Tuning a nanobody against a RidA family protein

The surface this nanobody covers on its target, a RidA family protein from Actinomycetes, is mainly a helix and the loop that follows it. Along that helix, charged and polar side chains surround a patch of small alanine and glycine residues.

Target sequence: MTTDFSHPAGLLDQKDYWPVAVGTGSRVVTLAGQVGVSAAGAVEAADLAGQIHSALRNVATGVRGAGGDVHDIARLTFYVVGWTPDLAEVLFEGVARAQAGEGYPSPMPPLTLIGVQALWSPELLVEIEAIAVLD

Starting nanobody: QVKLEESGGGLVQAGRSLRLSCAASEHLDSLAVIGWFRQAPGKERESVAVIIISSDFTSYADSVKGRFTISRDNAKKTLYLQMNSLKPEDTAVYYCAAAKKDSNRGSSWGQGTQVTVSS

Co-folded model of the target and the binder:
């Protein structure tokens, strides 16, 4: 099974994530949105960078439970409470922790970030969903 | 995969300092990120500090900001963690971890080094 990343001509040249991924395989894995909580439901960090890392760890756990790993992820979607562009450095901190800690690729798989008004509980700052492709 | 080996752990009194080292088998410029993680007994492994290699940007966990400093020596292929004003809460096994540039092969981990901070 192979996930091939590319920057086709004509798309904006982003250095932080690949715009295109082609997953080759017979199974599509989708995950419920993951938030920065432990398996017992406790919020693992009060700050956004820590919650991003925790949520990405939970995404990795979900993909591994389905028989894959982070290199099989073809798409990520970030929902961030109260997003403003000056939070970009905080986003990069959380992502870097997950790249080092969970082995996420650098650059990241294709991803979308959308600011939202609220998540399920007021202490949650981010929710992340993923799609992976497996053999 | 890059091989990583930590050293410099030990028993230290609260308020004192300790410096950890992580020797890498490859030039650090071949990496996308490298950093320190720790795991206390009964807790999840957590990020302590990371360097994004391409930009030399450093990030710290809130609990260690102002006390810990991550740095590197490219000539020696070595990552450092200077830990000042140590607290009993810093007691953990400390791990070095890294991911290579343009790699879909996951991260590499050292074996860990124990840091114990006595009150």
């Amino acid at each position: 099974m192979t996930t091939d990343f590319s920057h086709p001509a004509g798309l904006l040249d982003q250095k932080d994530y690949w715009p295109v991924a082609v997953g080759t395989g017979s199974r599509v894995v989708t995950l419920a949105g993951q938030v920065g909580v432990s398996a017992a439901g406790a919020v693992e960090a009060a700050d956004l960078a820590g919650q991003i890392h925790s949520a990405l760890r939970n995404v990795a756990t979900g993909v591994r439970g389905a028989g894959g790993d982070v290199h099989d992820i073809a798409r990520l979607t970030f929902y961030v409470v109260g997003w403003t562009p000056d939070l970009a450095e905080v986003l990069f901190e959380g992502v870097a922790r997950a790249q080092a800690g969970e082995g996420y690729p650098s650059p990241m798989p294709p991803l979308t970030l959308i600011g939202v008004q609220a998540l399920w509980s007021p202490e949650l700052l981010v929710e992340i969903e993923a799609i992976a492709v497996l053999d | 995969q890059v091989k990583l080996e930590e050293s410099g752990g030990g028993l230290v009194q609260a308020g004192r300092s300790l410096r950890l080292s992580c020797a890498a088998s490859e030039h650090l410029d071949s990496l996308a990120v490298i950093g320190w993680f720790r795991q206390a007994p009964g807790k999840e492994r957590e990020s302590v500090a990371v360097i994004i290699i391409s930009s030399d940007f450093t990030s710290y966990a809130d609990s260690v900001k102002g006390r810990f400093t991550i740095s590197r020596d490219n000539a020696k292929k070595t990552l450092y963690l200077q830990m000042n004003s140590l607290k009993p809460e810093d007691t953990a096994v400390y791990y070095c971890a890294a991911a290579k540039k343009d790699s879909n092969r996951g991260s590499s981990w050292g074996q860990g080094t124990q840091v114990t901070v006595s009150s």

Every structure and effect here comes from a computer model's assessment of the interface, with nothing measured in a lab. Numbering is sequential along each chain and follows no antibody scheme.

At the start, the binder's V33 in CDR1 rests on target A96, Q99 and A100. From CDR2, I52 meets target A96, F57 lies against target E89 and E93, and S59 hydrogen-bonds to target R97. CDR3 reaches the loop, while framework F37 and W109 cover target G101. Each step changes the binder's best version so far, called the parent sequence.

Step 1. What does F57N do in CDR2?

Prediction: The modelled interface deteriorates sharply. Phenylalanine lies against target E89 and E93, and with asparagine the binder has no reliable placement. Glutamate has a nonpolar stem beneath its charge, which a small polar amide probably covers poorly.

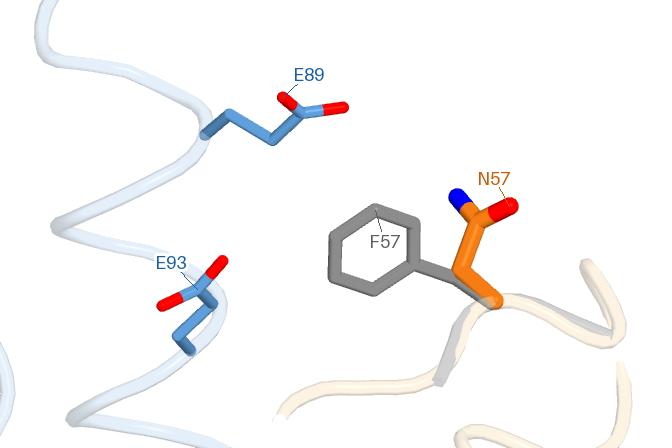
F57N overlaid on the parent's pose near target E89 and E93, with the old side chain gray, the new one orange and target residues blue. Throughout, dashed lines are the polar contacts of just the one model drawn; the text counts only contacts that most of the models share.

Step 2. How does G106H in CDR3 fare?

Prediction: It is predicted to be strongly deleterious. The binder's glycine only grazes target G103, and the histidine variant cannot be docked with confidence. A ring may crowd this spot, or the loop may need backbone angles that come easily only to glycine.

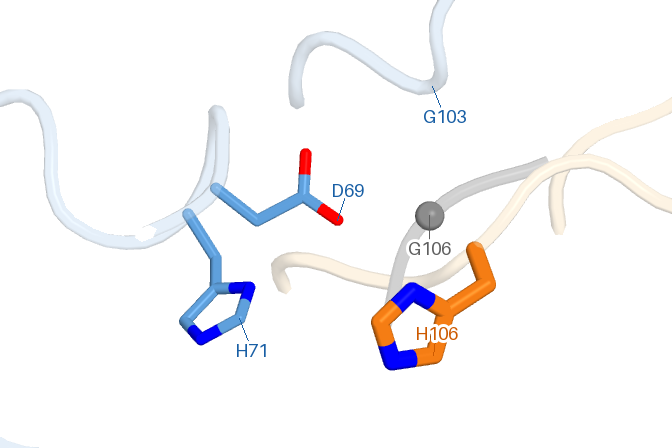
G106H with target D69, H71 and G103.

Step 3. What follows from A97M, at the base of CDR3?

Prediction: The modelled interaction gets much weaker. The binder's alanine just brushes target A100, and methionine leaves the complex uncertain. A light contact need not mean spare room, and the longer side chain may have nowhere to go.

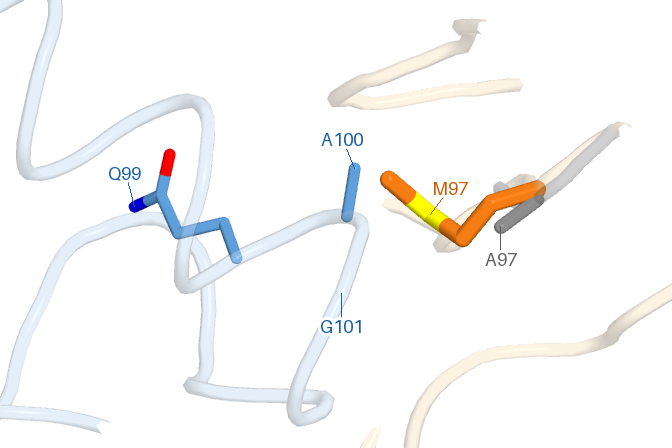
A97M overlaid on the parent's pose, with target Q99, A100 and G101.

Step 4. What happens when I52L swaps one isomer for another in CDR2?

Prediction: Predicted binding is greatly reduced. Isoleucine sits on target A96, whereas leucine yields no dependable arrangement. The two are alike in size and hydrophobicity, so shape is the likely cause: isoleucine branches next to the backbone, leucine one carbon farther out.

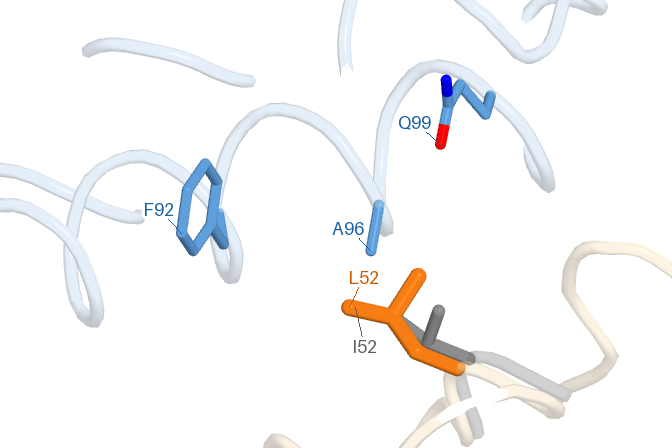
I52L beside target F92, A96 and Q99.

Step 5. What do V33S, F57Y, D102Y and S107L do together, across all three CDRs?

Prediction: The modelled interface deteriorates severely, and no convincing complex remains. In the parent sequence, V33 covers target A96, Q99 and A100, F57 meets the target glutamates, D102 pairs its backbone with target S106, and S107 hydrogen-bonds to the backbone of target A100. Shrinking the valine or losing the serine hydroxyl could each be costly, but no single change can be blamed.

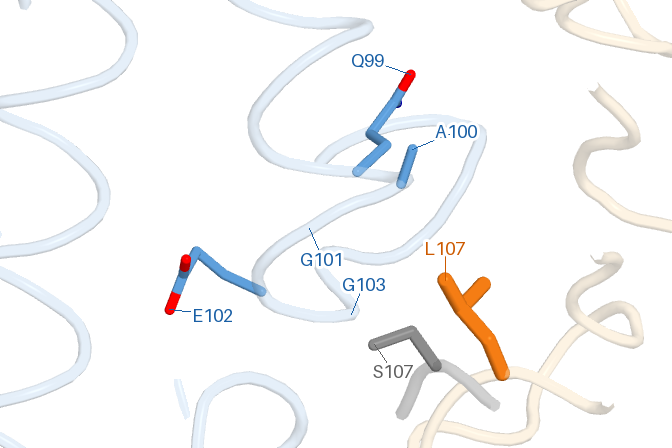
S107L with target Q99, A100, G101, E102 and G103.

Step 6. How does the binder respond to F57I in CDR2?

Prediction: The modelled interface improves greatly, and F57I enters the parent sequence. Phenylalanine touches target E89 and E93, while isoleucine rests on E89 alone, so added contact at this position does not explain the gain. A compact aliphatic group may let CDR2 settle against the helix better than a ring does, while keeping the nonpolar surface that asparagine lacks.

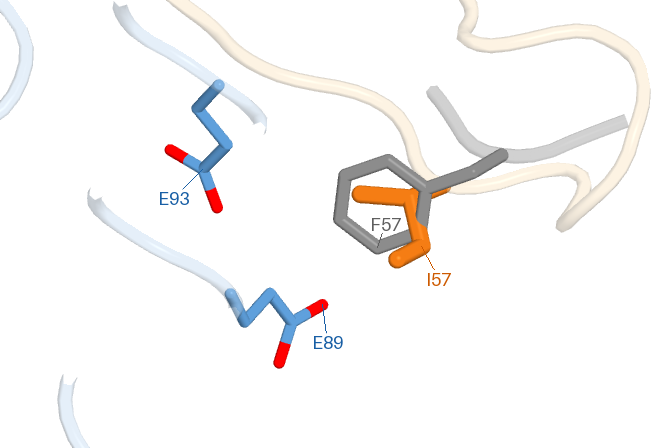
F57I beside target E89 and E93.

Step 7. What comes of combining V33Q in CDR1 with A99H, N104W and S107Q in CDR3?

Prediction: The combination is predicted to be highly deleterious. Beforehand, binder V33 and S107 sit against target A100, binder A99 skims target Q99, and binder N104 leans on target P105. Afterward the binder's position is unresolved. Every replacement is larger, which suggests crowding, though their effects cannot be separated.

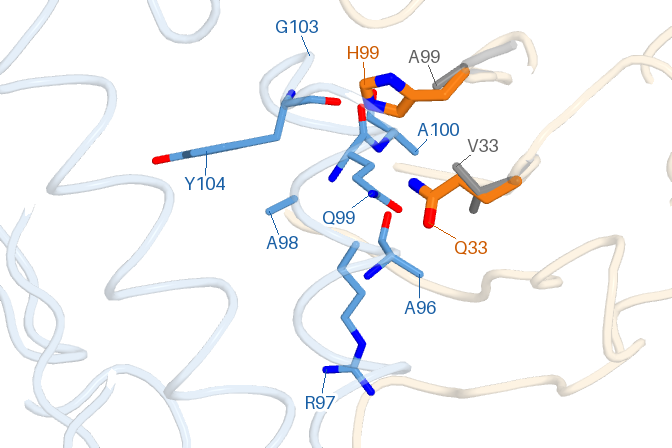
V33Q and A99H overlaid on the parent's pose, with target residues including A96, Q99, A100 and Y104.

Step 8. What is the effect of R105S in CDR3?

Prediction: The modelled interaction gets far weaker. The arginine has no lasting contact with the target, yet the serine variant finds no trustworthy fit. The contacts do not explain this result.

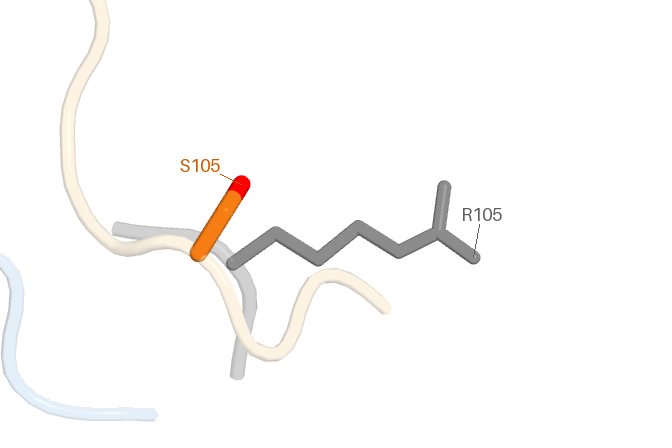
R105S overlaid on the parent's pose, with no target residue near enough to draw.

Step 9. How do S30N in CDR1, I57Y in CDR2, and N104A and G106P in CDR3 act as a set?

Prediction: Predicted binding is sharply reduced, with no well-defined complex. In the parent sequence, S30 makes no steady contact, while I57, N104 and G106 meet target E89, P105 and, faintly, G103. Restoring a ring at 57 and replacing flexible glycine with rigid proline are both plausible causes, given the earlier single changes, but neither is isolated here.

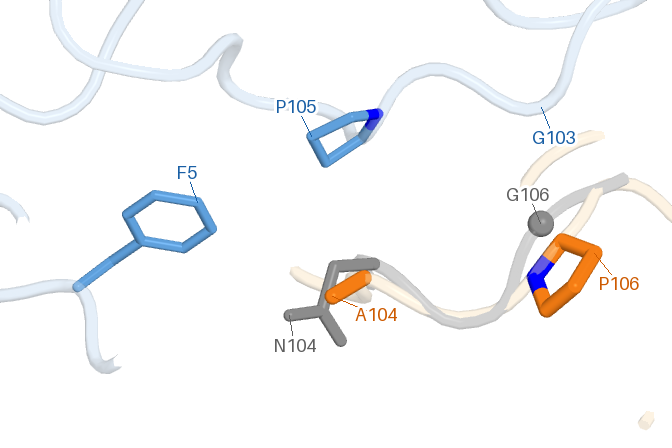
N104A and G106P with target F5, G103 and P105.

Step 10. What does S59W bring to CDR2?

Prediction: The modelled interface deteriorates markedly. The serine hydrogen-bonds to target E93 and R97, and with tryptophan the binder cannot be reliably placed. A small hydroxyl can both donate and accept hydrogen bonds between these opposite charges, a role that a bulky indole probably cannot fill.

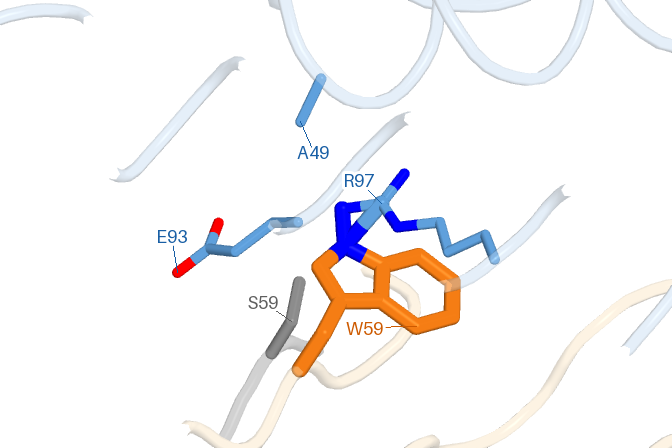
S59W with target A49, E93 and R97.

Step 11. And what of S103H in CDR3?

Prediction: This change is predicted to be strongly deleterious. Binder S103 shares a backbone hydrogen bond with target S106, and the histidine variant has no settled position. Histidine offers the same backbone atoms, so its larger side chain may be disturbing how the two loops meet.

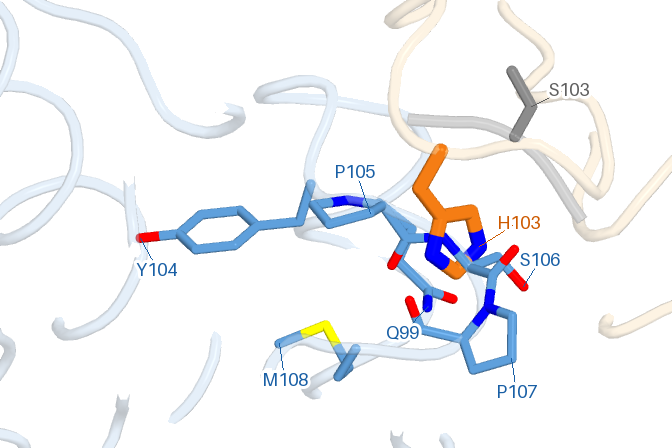
S103H overlaid on the parent's pose, with target Q99 and Y104 through M108.

Step 12. Where do D56G and I57L in CDR2, with D102Y and R105S in CDR3, take the design?

Prediction: Predicted binding is improved, and all four changes join the parent sequence. Binder Y102 keeps the aspartate's backbone bond to target S106 and adds packing against target W18 and P107, whose rings are natural partners for tyrosine. Binder L57 still rests on target E89, and positions 56 and 105 have no steady contact before or after. Elsewhere, binder S103 loses its bond to target S106, and binder N104 leaves target P105.

The tyrosine is a tempting explanation, but it is never tested alone and also appears in the unsuccessful step 5. R105S, so costly by itself in step 8, is tolerated here, suggesting that a change's effect depends on its company.

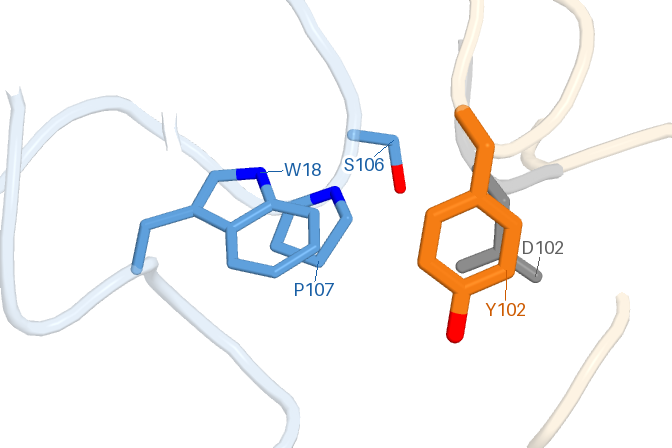
D102Y with target W18, S106 and P107.

Step 13. How does I52F play out in CDR2?

Prediction: The modelled interaction gets much weaker. Isoleucine now nestles against target F92 and A96, and phenylalanine gives no credible docking. Although a target aromatic lies nearby, this result and I52L both suggest a space fitted to isoleucine's shape.

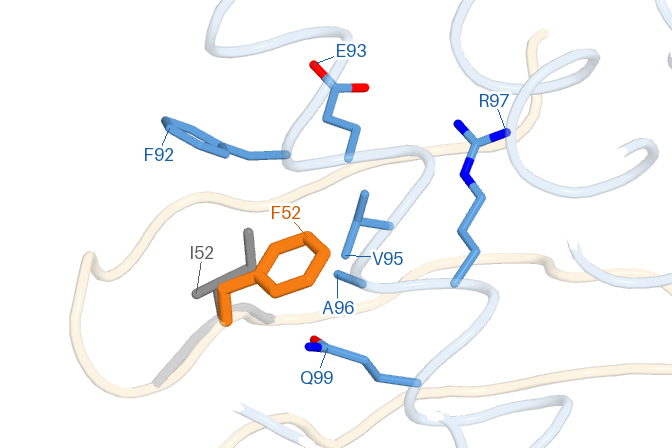
I52F overlaid on the parent's pose, with target residues including F92, E93, V95 and A96.

Step 14. What results from A99V in CDR3?

Prediction: The modelled interface improves, and A99V is carried forward. Alanine scarcely reaches target Q99, whereas valine packs against it. The two extra methyl groups appear to fill a small gap beside the helix.

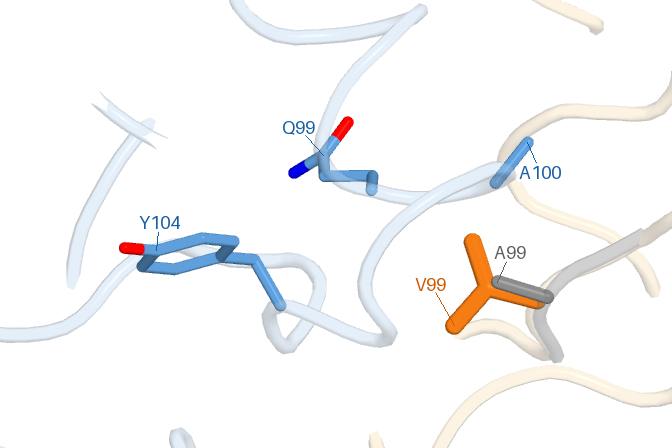
A99V with target Q99, A100 and Y104.

Step 15. What happens when L57F in CDR2 accompanies V99I, N104L and S105G in CDR3?

Prediction: Predicted binding is greatly reduced. In the parent sequence, L57, V99 and N104 rest on target E89, Q99 and H71 respectively, and S105 has no regular partner. The variant's placement is too uncertain for its contacts to be read. The returning ring at 57 is a suspect, but any of the other changes could contribute.

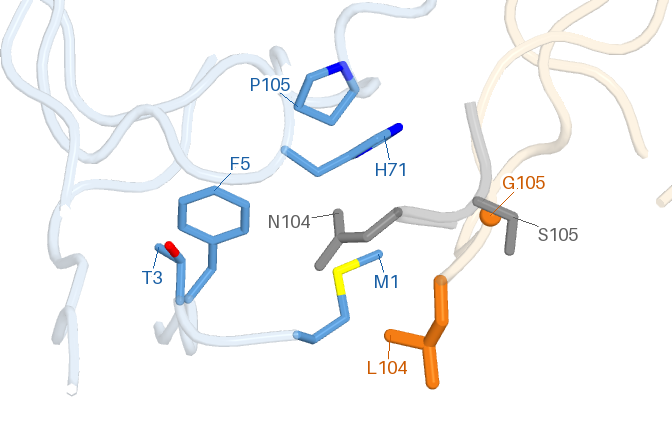
N104L and S105G overlaid on the parent's pose, with target M1, T3, F5, H71 and P105.

Step 16. How does L57T in CDR2 compare with the parent sequence?

Prediction: The modelled interaction gets weaker, so leucine stays. Leucine packs against target E89, while threonine only grazes E89 and E93. Being shorter and more polar, it probably covers less of the glutamate's stem, in keeping with the result for asparagine.

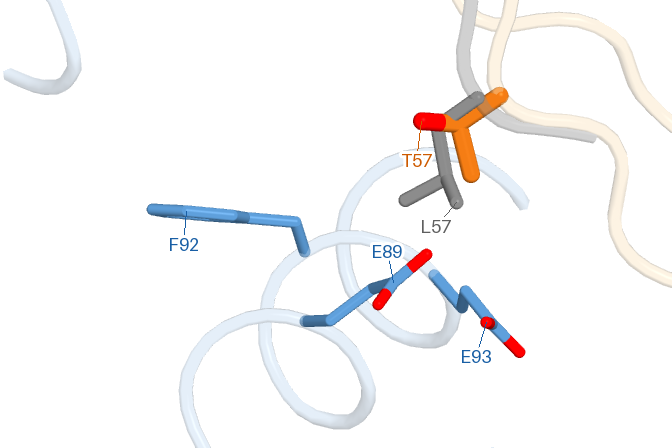
L57T with target E89, F92 and E93.

Step 17. What does S105T do in CDR3?

Prediction: It is predicted to be about neutral, and the parent sequence keeps serine. Neither residue holds a steady contact with the target, so the added methyl group seems to have little to gain or disturb.

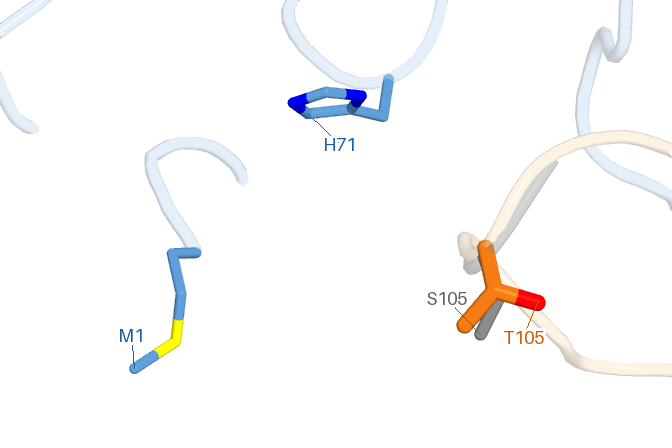
S105T with target M1 and H71.

The best design overall is the one reached in step 14. It differs from the start by D56G, F57L, A99V, D102Y and R105S, and its modelled interface is confident and greatly improved.

Final nanobody: QVKLEESGGGLVQAGRSLRLSCAASEHLDSLAVIGWFRQAPGKERESVAVIIISSGLTSYADSVKGRFTISRDNAKKTLYLQMNSLKPEDTAVYYCAAVKKYSNSGSSWGQGTQVTVSS

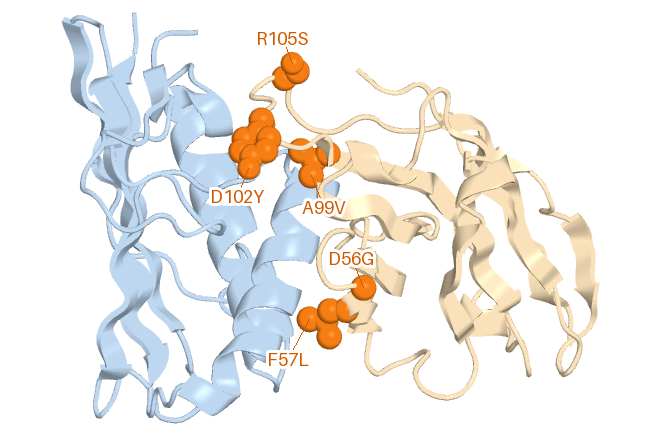
The whole final complex, with the target pale blue, the binder pale orange and side chains that differ from the start as orange spheres.

Against this target, the predictions favor closely fitted aliphatic side chains along the helix: isoleucine at binder 52 against target F92 and A96, isoleucine or leucine at 57 against target E89, and valine at 99 against target Q99. Binder V33 covers target A96, Q99 and A100, with framework F37 and W109 over target G101, though none of these three is tested alone.

For polar contacts, the favored design keeps small hydroxyls, with binder S59 bonding to target E93 and R97, and binder S107 to the backbone of target A100. At the loop, binder Y102 pairs with the backbone of target S106 and lies against target W18 and P107, a choice supported only as part of a group.

The predictions argue against aromatic or small polar residues at binder 57, leucine or phenylalanine at 52, and bulky replacements for binder S59, A97, S103 and G106. Even a position with no steady contact, such as 105, is best judged afresh in each sequence.